# Design review: a minibinder for a Bradyrhizobium SRPBCC family protein

The target is an SRPBCC family protein from Bradyrhizobium.

Target sequence: MADQSIVHDTFVIERTYPKVAAKVFAAFSETSRKRRWFAESPDHDVEHYSMDFEVGGQESALYRFKKGTPFASIALAYDGRFLDIVADHRIVTASTMTLGDRRISASLVTAELRPKNSRTLLVLTHQAVFFEGADGPKLREAGWRALLDRLEPVV

Starting binder: MRSPRERRLLREIAEAVKRSGDISYETVERIADEKGMDPSDPRNFMDLLHAVAEVNGIELIFP

A model of the two together, with the target as the first chain:
Amino acid sequence: MADQSIVHDTFVIERTYPKVAAKVFAAFSETSRKRRWFAESPDHDVEHYSMDFEVGGQESALYRFKKGTPFASIALAYDGRFLDIVADHRIVTASTMTLGDRRISASLVTAELRPKNSRTLLVLTHQAVFFEGADGPKLREAGWRALLDRLEPVV
Amino acid sequence: MRSPRERRLLREIAEAVKRSGDISYETVERIADEKGMDPSDPRNFMDLLHAVAEVNGIELIFP
């Protein structure tokens, strides 16, 4: 049963942004910008967000969904660690997601920036294990596509 | 992986929750239990939350 409750998956998302790589990179490296596209949402409150943007540094977030939803009593926690950072080019993060008291996933996310004149191609590779009760790879990918849409006005 | 029958049941529960006008977790639990889906099962729990969110236009994002 344990094998059937664990799913491994990798997905890749590509997006082109209308800014040079340094501007797109700043949306990942500056705490106030990262918070706006990565953590904030009209559907939940951010109870905590912090980021120490250096190799070995931690990024953490604690979300609580809005009152009146079935999720309001349940906290969602993100705990990430930067494993590699190459200015303007690459960021590698290992992270876990916890829903309530249950860890639902562990991930390795690689954001690579490829400059194209005045634009930048972002290649995001998400590799994960999903535990029992997790959202799973299809919903996780949809979530990341939505996050990357939110990134555009922040660059 | 959900069967077509289970997917229809999830949708039925979510629509019934929406019609009730109260999308609290207590209501989700009550309606799911009434329709024969155990809300305490972790696999059902996440799927119920997503189904209710979808029919109510609530965006659930897990990075």

All structures here are computed, and each effect on binding is a prediction model's judgment of the interface, not a measurement.

## Helix 3 and the flanking loops

The first variant changes the binder's isoleucine 23 to leucine, arginine 43 to glutamine and alanine 53 to valine. In silico it is on a par with the starting design, which remains the template, the design each new variant is built on and compared with. Leu23 meets the same target residues, Gly68, Thr69 and Pro70, and Val53 finds no steady partner. Gln43 gains hydrogen bonding to the backbone of target Gly133 and Ala134, while binder Phe62 loses its backbone bond to target Arg140.

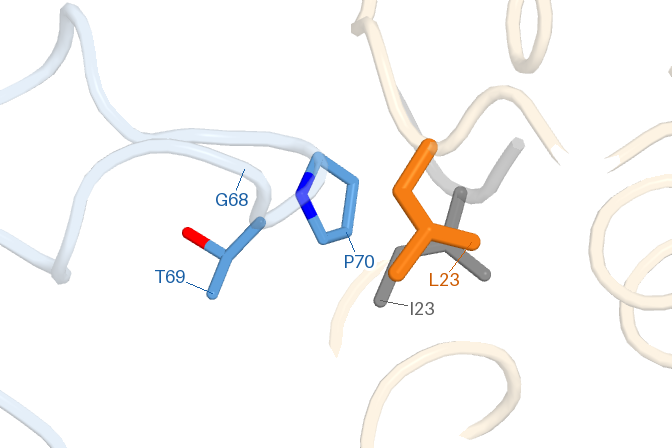
Isoleucine 23 to leucine beside target Gly68, Thr69 and Pro70, with the old side chain gray, the new one orange and target residues blue. Here and below, any dashes link polar atoms that lie close in one sampled model; some don't hold up in repeat predictions, and the text doesn't count them.

Changing leucine 49 to methionine and proline 63 to asparagine outperforms the template in silico, and both replacements are kept. Met49 still rests against target Phe71. At the binder's C-terminus, Asn63 gives up target Met97 and Arg140 but hydrogen-bonds to target Tyr63, Trp144 and the backbone of Phe38. A polar side chain may suit this aromatic pocket, though Met49 could also be responsible.

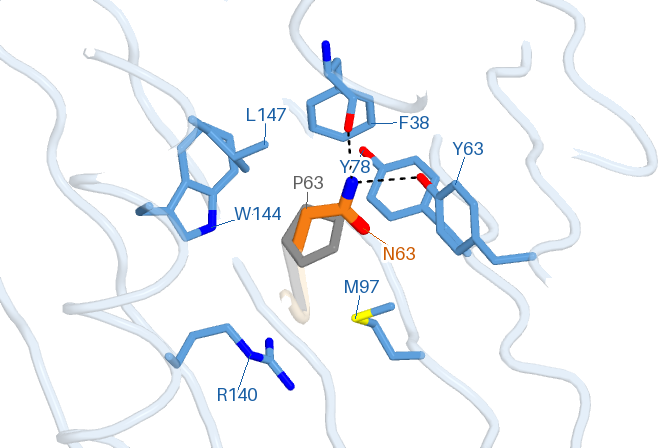
Proline 63 to asparagine among target Phe38, Tyr63, Arg140 and Trp144.

## The C-terminal loop

With glutamate 59 to arginine and phenylalanine 62 to methionine, the design underperforms in silico. Arg59 cannot make the glutamate's salt bridge to target Arg150. Met62 leaves the ring's site among target Leu76, Ile104, Asp135 and Arg140 for His44 and Tyr63. Either loss could explain the decline.

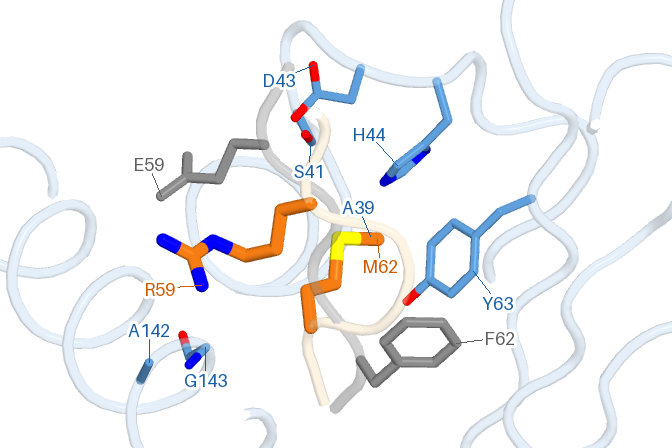
Glutamate 59 to arginine and phenylalanine 62 to methionine near target Asp43, His44, Tyr63 and Gly143.

Isoleucine 61 to leucine, paired with phenylalanine 62 to leucine, underperforms by a wide margin in silico. Leu61 keeps target Leu147 but shifts from Gly143 toward Arg150, and the smaller Leu62 no longer reaches target Ile104. Both replacements are hydrophobic, so shape probably matters here as well as polarity.

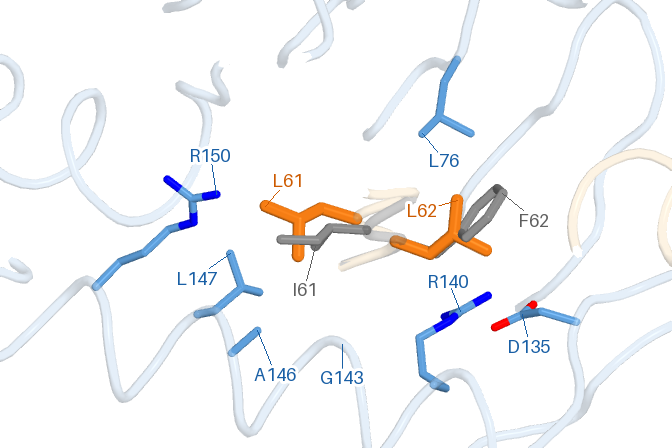
Isoleucine 61 to leucine and phenylalanine 62 to leucine near target Leu76, Arg140, Gly143 and Leu147.

## Around target Pro70

Another variant combines valine 17 to alanine, isoleucine 23 to leucine and tyrosine 25 to methionine. It outperforms the template in silico and takes its place. Position 17 has no steady target contact, and position 23 touches target Pro70 with either side chain. Met25 keeps the tyrosine's contact with Pro70 and adds both a backbone hydrogen bond to it and contact with target Phe71. Binder Met49, Val52 and Ile58 also gain contacts nearby, suggesting a closer fit over this loop, although no replacement is isolated.

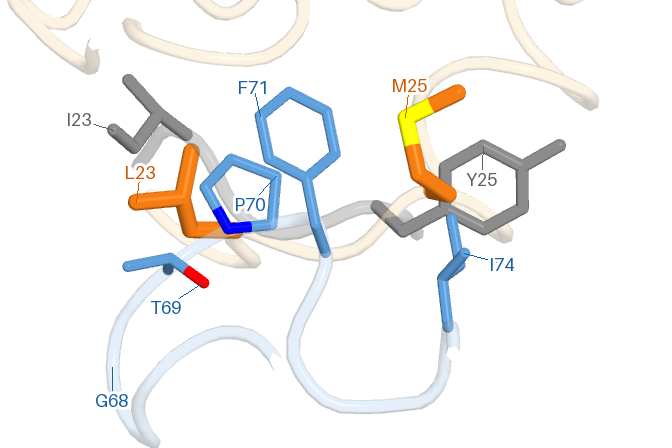
Isoleucine 23 to leucine and tyrosine 25 to methionine beside target Pro70, Phe71 and Ile74.

## Position 43 and the C-terminal loop

Arginine 43 to leucine with isoleucine 61 to methionine underperforms heavily in silico. Leu43 loses the arginine's contact with target Asp3 and its salt bridge to Glu132. Met61 keeps target Leu147 but loses Gly143, and the neighboring binder Glu59 parts from target Arg150. Isoleucine's branched shape may help seat the loop against this target helix.

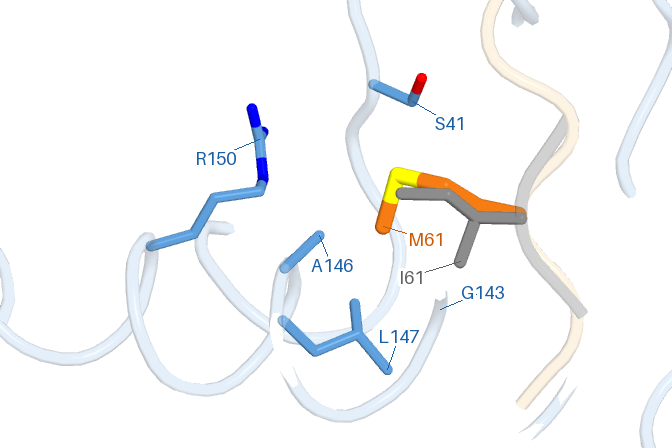
Isoleucine 61 to methionine near target Gly143, Leu147 and Arg150.

Changing arginine 43 to aspartate and asparagine 63 to proline leaves the design level in silico, so the template stands. Asp43 exchanges the salt bridge for a hydrogen bond to the backbone of target Gly133. Pro63 gives up the asparagine's hydrogen bonds but recovers target Met97, and binder residues 62 and 63 again bond to target Arg140 through their backbones. Neither Arg43 nor Asn63 appears indispensable.

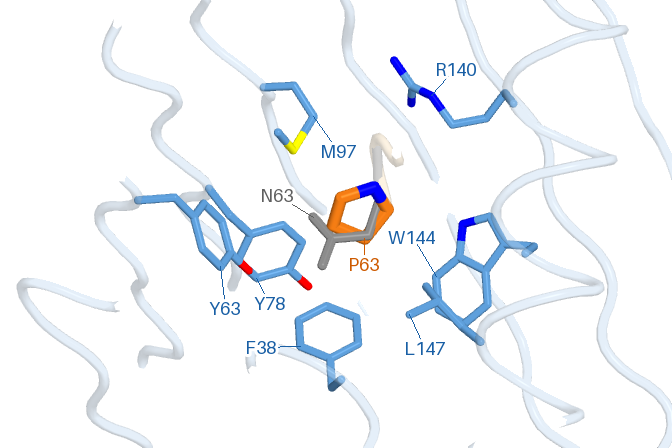
Asparagine 63 to proline among target Phe38, Met97, Arg140 and Trp144.

The pairing of arginine 43 to asparagine and alanine 53 to valine underperforms in silico. Asn43 trades the salt bridge for a bond to target Gly133, Val53 touches target Phe71 as alanine did, and binder Asn63 loses packing against target Tyr63. Since aspartate made the same trade at 43 without an overall penalty, crowding at 53 is a possible cause, but the contacts do not settle it.

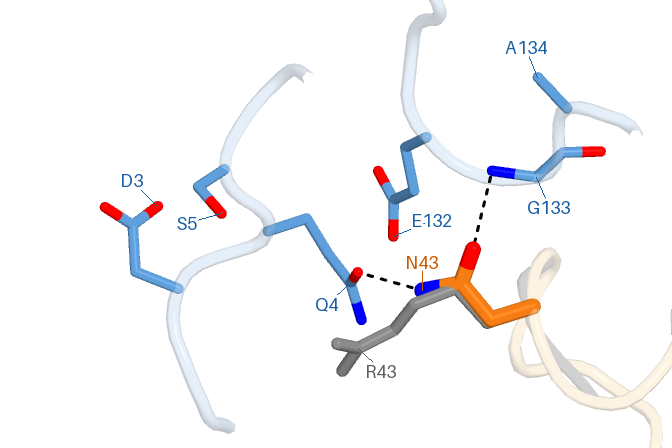
Arginine 43 to asparagine near target Asp3, Glu132 and Gly133.

## The stretch between target Phe71 and Arg150

Isoleucine 58 to phenylalanine together with glutamate 59 to phenylalanine underperforms the template in silico. Phe58 retains target Thr69 and Pro70 but loses Asp43 and Phe71. Phe59 lies against target Ala146, with no charge to pair with Arg150. The added aromatic surface apparently does not repay these losses.

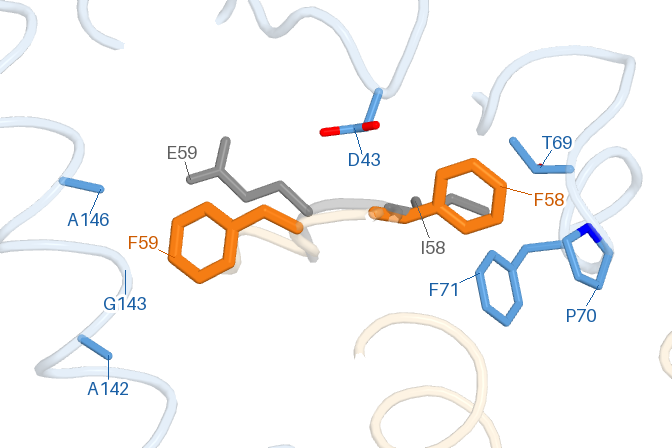
Isoleucine 58 to phenylalanine and glutamate 59 to phenylalanine near target Asp43, Pro70, Phe71 and Ala146.

A variant carrying arginine 43 to leucine, glutamate 59 to glycine and leucine 60 to isoleucine underperforms in silico. Ile60 preserves the contacts with target Phe65 and Phe71, and Gly59 keeps the backbone bond to target Asp43. The salt bridges to target Glu132 and Arg150 both disappear, however, and glycine may also loosen the loop.

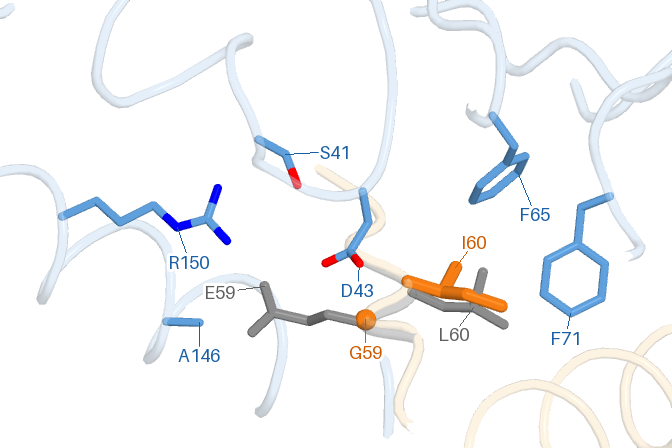
Glutamate 59 to glycine and leucine 60 to isoleucine near target Asp43, Phe65, Phe71 and Arg150.

## Helices 2 and 3

In silico, the combination of leucine 23 to isoleucine, methionine 25 to glutamine and alanine 53 to leucine underperforms. Ile23 still meets target Pro70, but Gln25 loses both packing and the backbone bond there, touching Phe71 and Ile74 instead. The larger Leu53 moves from target Phe71 to Phe65 and Pro70, and binder Ile58 also loses Phe71. The fit around this loop seems to be disturbed.

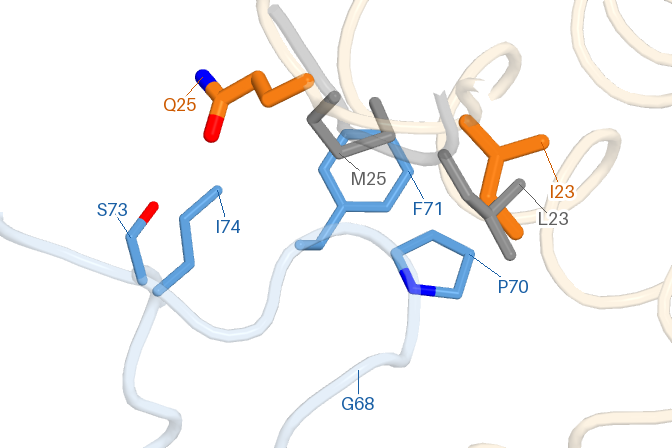
Leucine 23 to isoleucine and methionine 25 to glutamine beside target Pro70, Phe71 and Ile74.

Histidine 50 to serine plus alanine 53 to valine greatly underperforms in silico. Ser50 only grazes target Leu139, which the histidine ring covered, while Val53 stays against target Phe71. Binder Met25 loses its backbone bond to target Pro70, and binder Met46 and Met49 each shed a contact. Too little bulk at 50, too much at 53, or both may unsettle helix 3.

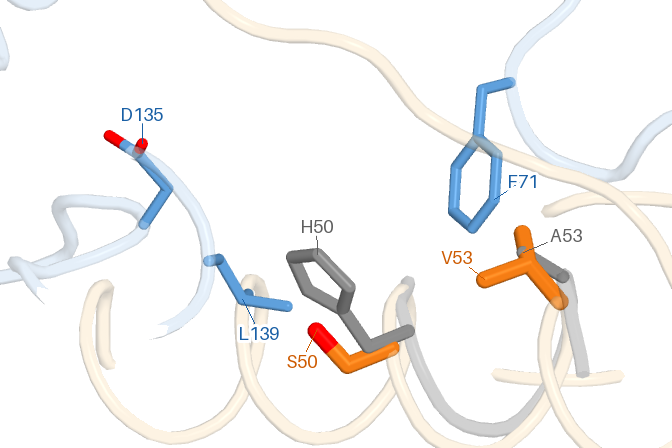
Histidine 50 to serine and alanine 53 to valine near target Phe71, Asp135 and Leu139.

## The terminal pocket and the rim near target Glu132

With glutamate 59 to leucine and asparagine 63 to leucine, the variant underperforms in silico. Leu59 loses the Arg150 salt bridge and its backbone bond to target Asp43. Leu63 reaches target Tyr78, Met97 and Leu147, but exchanges the asparagine's hydrogen bonds for a backbone bond to Arg140. The new hydrophobic contacts do not seem to cover the polar losses.

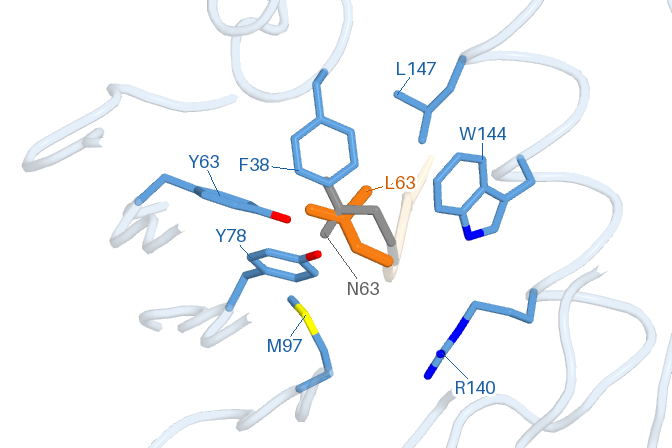
Asparagine 63 to leucine among target Phe38, Tyr78, Met97 and Leu147.

Aspartate 41 to asparagine with asparagine 56 to serine outperforms the template in silico, and both are carried forward. Asp41 sat near the like-charged target Glu132, whereas the neutral Asn41 makes no steady contact. Position 56 only brushes target Pro70 either way. Binder Glu59 also no longer sits close to target Asp43, so reduced charge repulsion is a plausible explanation.

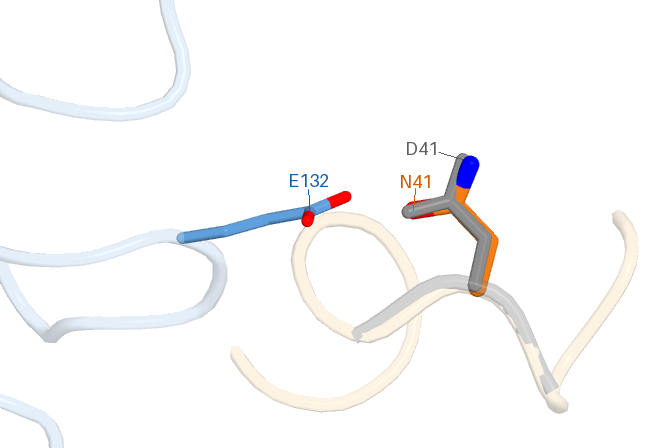
Aspartate 41 to asparagine near target Glu132.

## Binder positions 23, 62 and 63

Leucine 23 to isoleucine combined with asparagine 63 to phenylalanine underperforms sharply in silico. Ile23 keeps its contact with target Pro70. Phe63 touches target Phe38, Tyr63, Tyr78, Met97, Trp144 and Leu147, yet makes none of the asparagine's hydrogen bonds. The ring may be too large for the pocket, displacing the chain end from its polar partners.

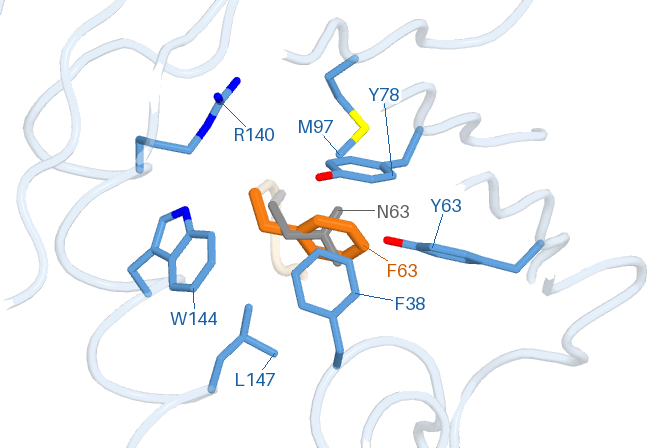
Asparagine 63 to phenylalanine among target Phe38, Tyr63, Tyr78 and Trp144.

The variant with leucine 23 to phenylalanine and phenylalanine 62 to tyrosine underperforms in silico. Both side chains keep their target partners, but binder Ile58 loses target Pro70 and binder Glu59 again approaches target Asp43. The contacts explain little, though a hydroxyl near target Leu76 and Ile104 could be costly to bury.

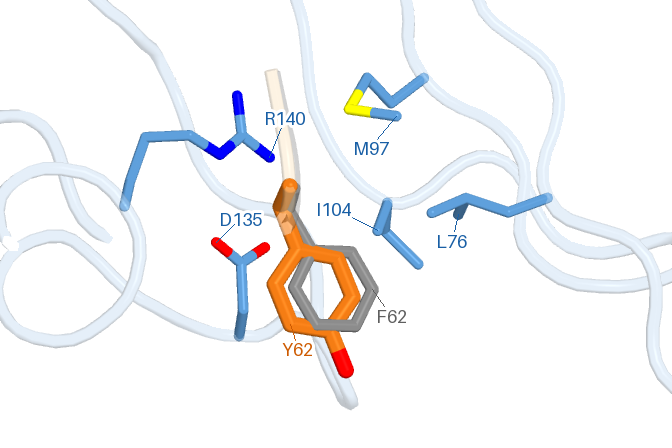
Phenylalanine 62 to tyrosine among target Leu76, Ile104, Asp135 and Arg140.

## Helix 3 and the chain end

Changing phenylalanine 45 to methionine and glutamate 59 to glycine underperforms in silico. Phe45 had only slight contact with target Ile74 and Leu99, and Met45 has no steady partner. The clearer loss is the Arg150 salt bridge, although the ring could also support the binder's own fold.

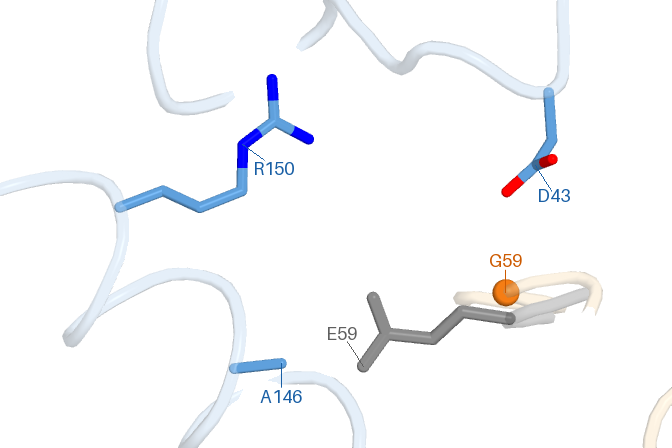
Glutamate 59 to glycine near target Asp43, Ala146 and Arg150.

Histidine 50 to isoleucine together with asparagine 63 to serine outperforms the template in silico, and both are kept. Ile50 offers target Leu139 a fully nonpolar partner, and binder Phe62 now reaches that leucine too. Ser63 retains target Phe38 and Trp144 and its backbone bond to Trp144, but drops the other hydrogen bonds, and binder Glu59 loses its bond to target Asp43. Better hydrophobic packing around Leu139 may outweigh these losses, though the replacements are not tested separately.

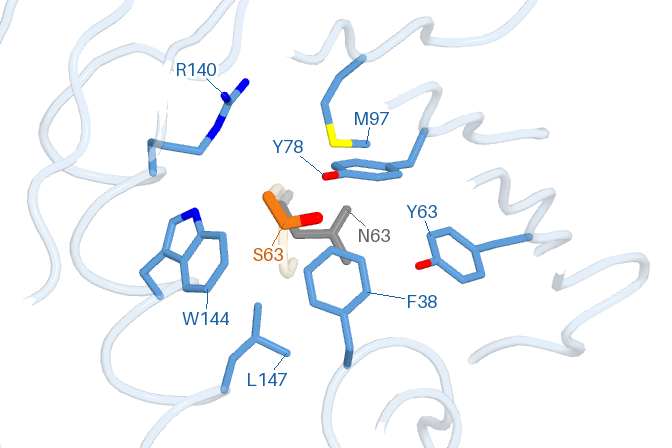
Asparagine 63 to serine among target Phe38, Tyr63 and Trp144.

## What the predictions favor

This last variant is the best overall. It far outperforms the starting design in silico, with a confidently predicted interface, and carries the new residues Ala17, Leu23, Met25, Asn41, Met49, Ile50, Ser56 and Ser63.

Final binder: MRSPRERRLLREIAEAAKRSGDLSMETVERIADEKGMDPSNPRNFMDLMIAVAEVSGIELIFS

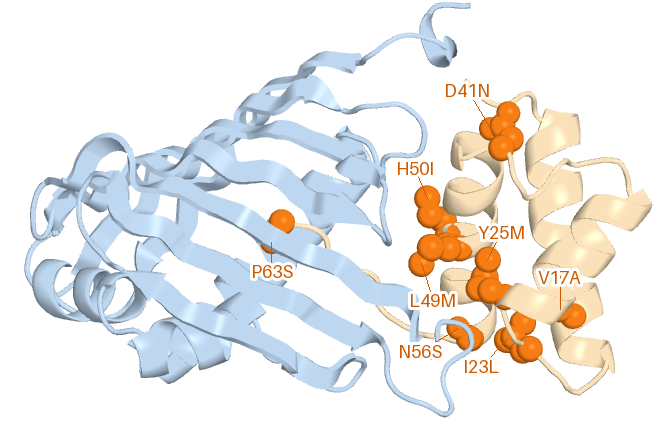
The final complex, with the target pale blue, the binder pale orange and side chains that differ from the start as orange spheres.

Every variant combines replacements, so preferences at single positions are inferences. The predictions favor hydrophobic cover for the target's Pro70 and Phe71, supplied by binder Leu23, Met25, Met49, Val52, Ile58 and Leu60, with a small alanine at 53. Along helix 3, binder Met46 lies over target Gly133 to Asp135, and position 50 appears to need a substantial side chain such as isoleucine against target Leu139.

In the C-terminal loop, they favor glutamate at 59 for target Arg150, isoleucine at 61 for target Gly143 and Leu147, and phenylalanine at 62 beside target Leu76 and Ile104. Every variant altering one of these underperforms in silico. Position 63 suits a compact residue, whether serine, asparagine or proline, against target Phe38 and Trp144.

Near target Glu132, a neutral residue at 41 is favored. Binder Arg43 pairs with target Asp3 in the final model, though variants with glutamine or aspartate there hold level. The changes to avoid are leucine at 43, serine at 50, added bulk at 53, loss of the acid at 59, and leucine or phenylalanine at 63, even where they add contacts.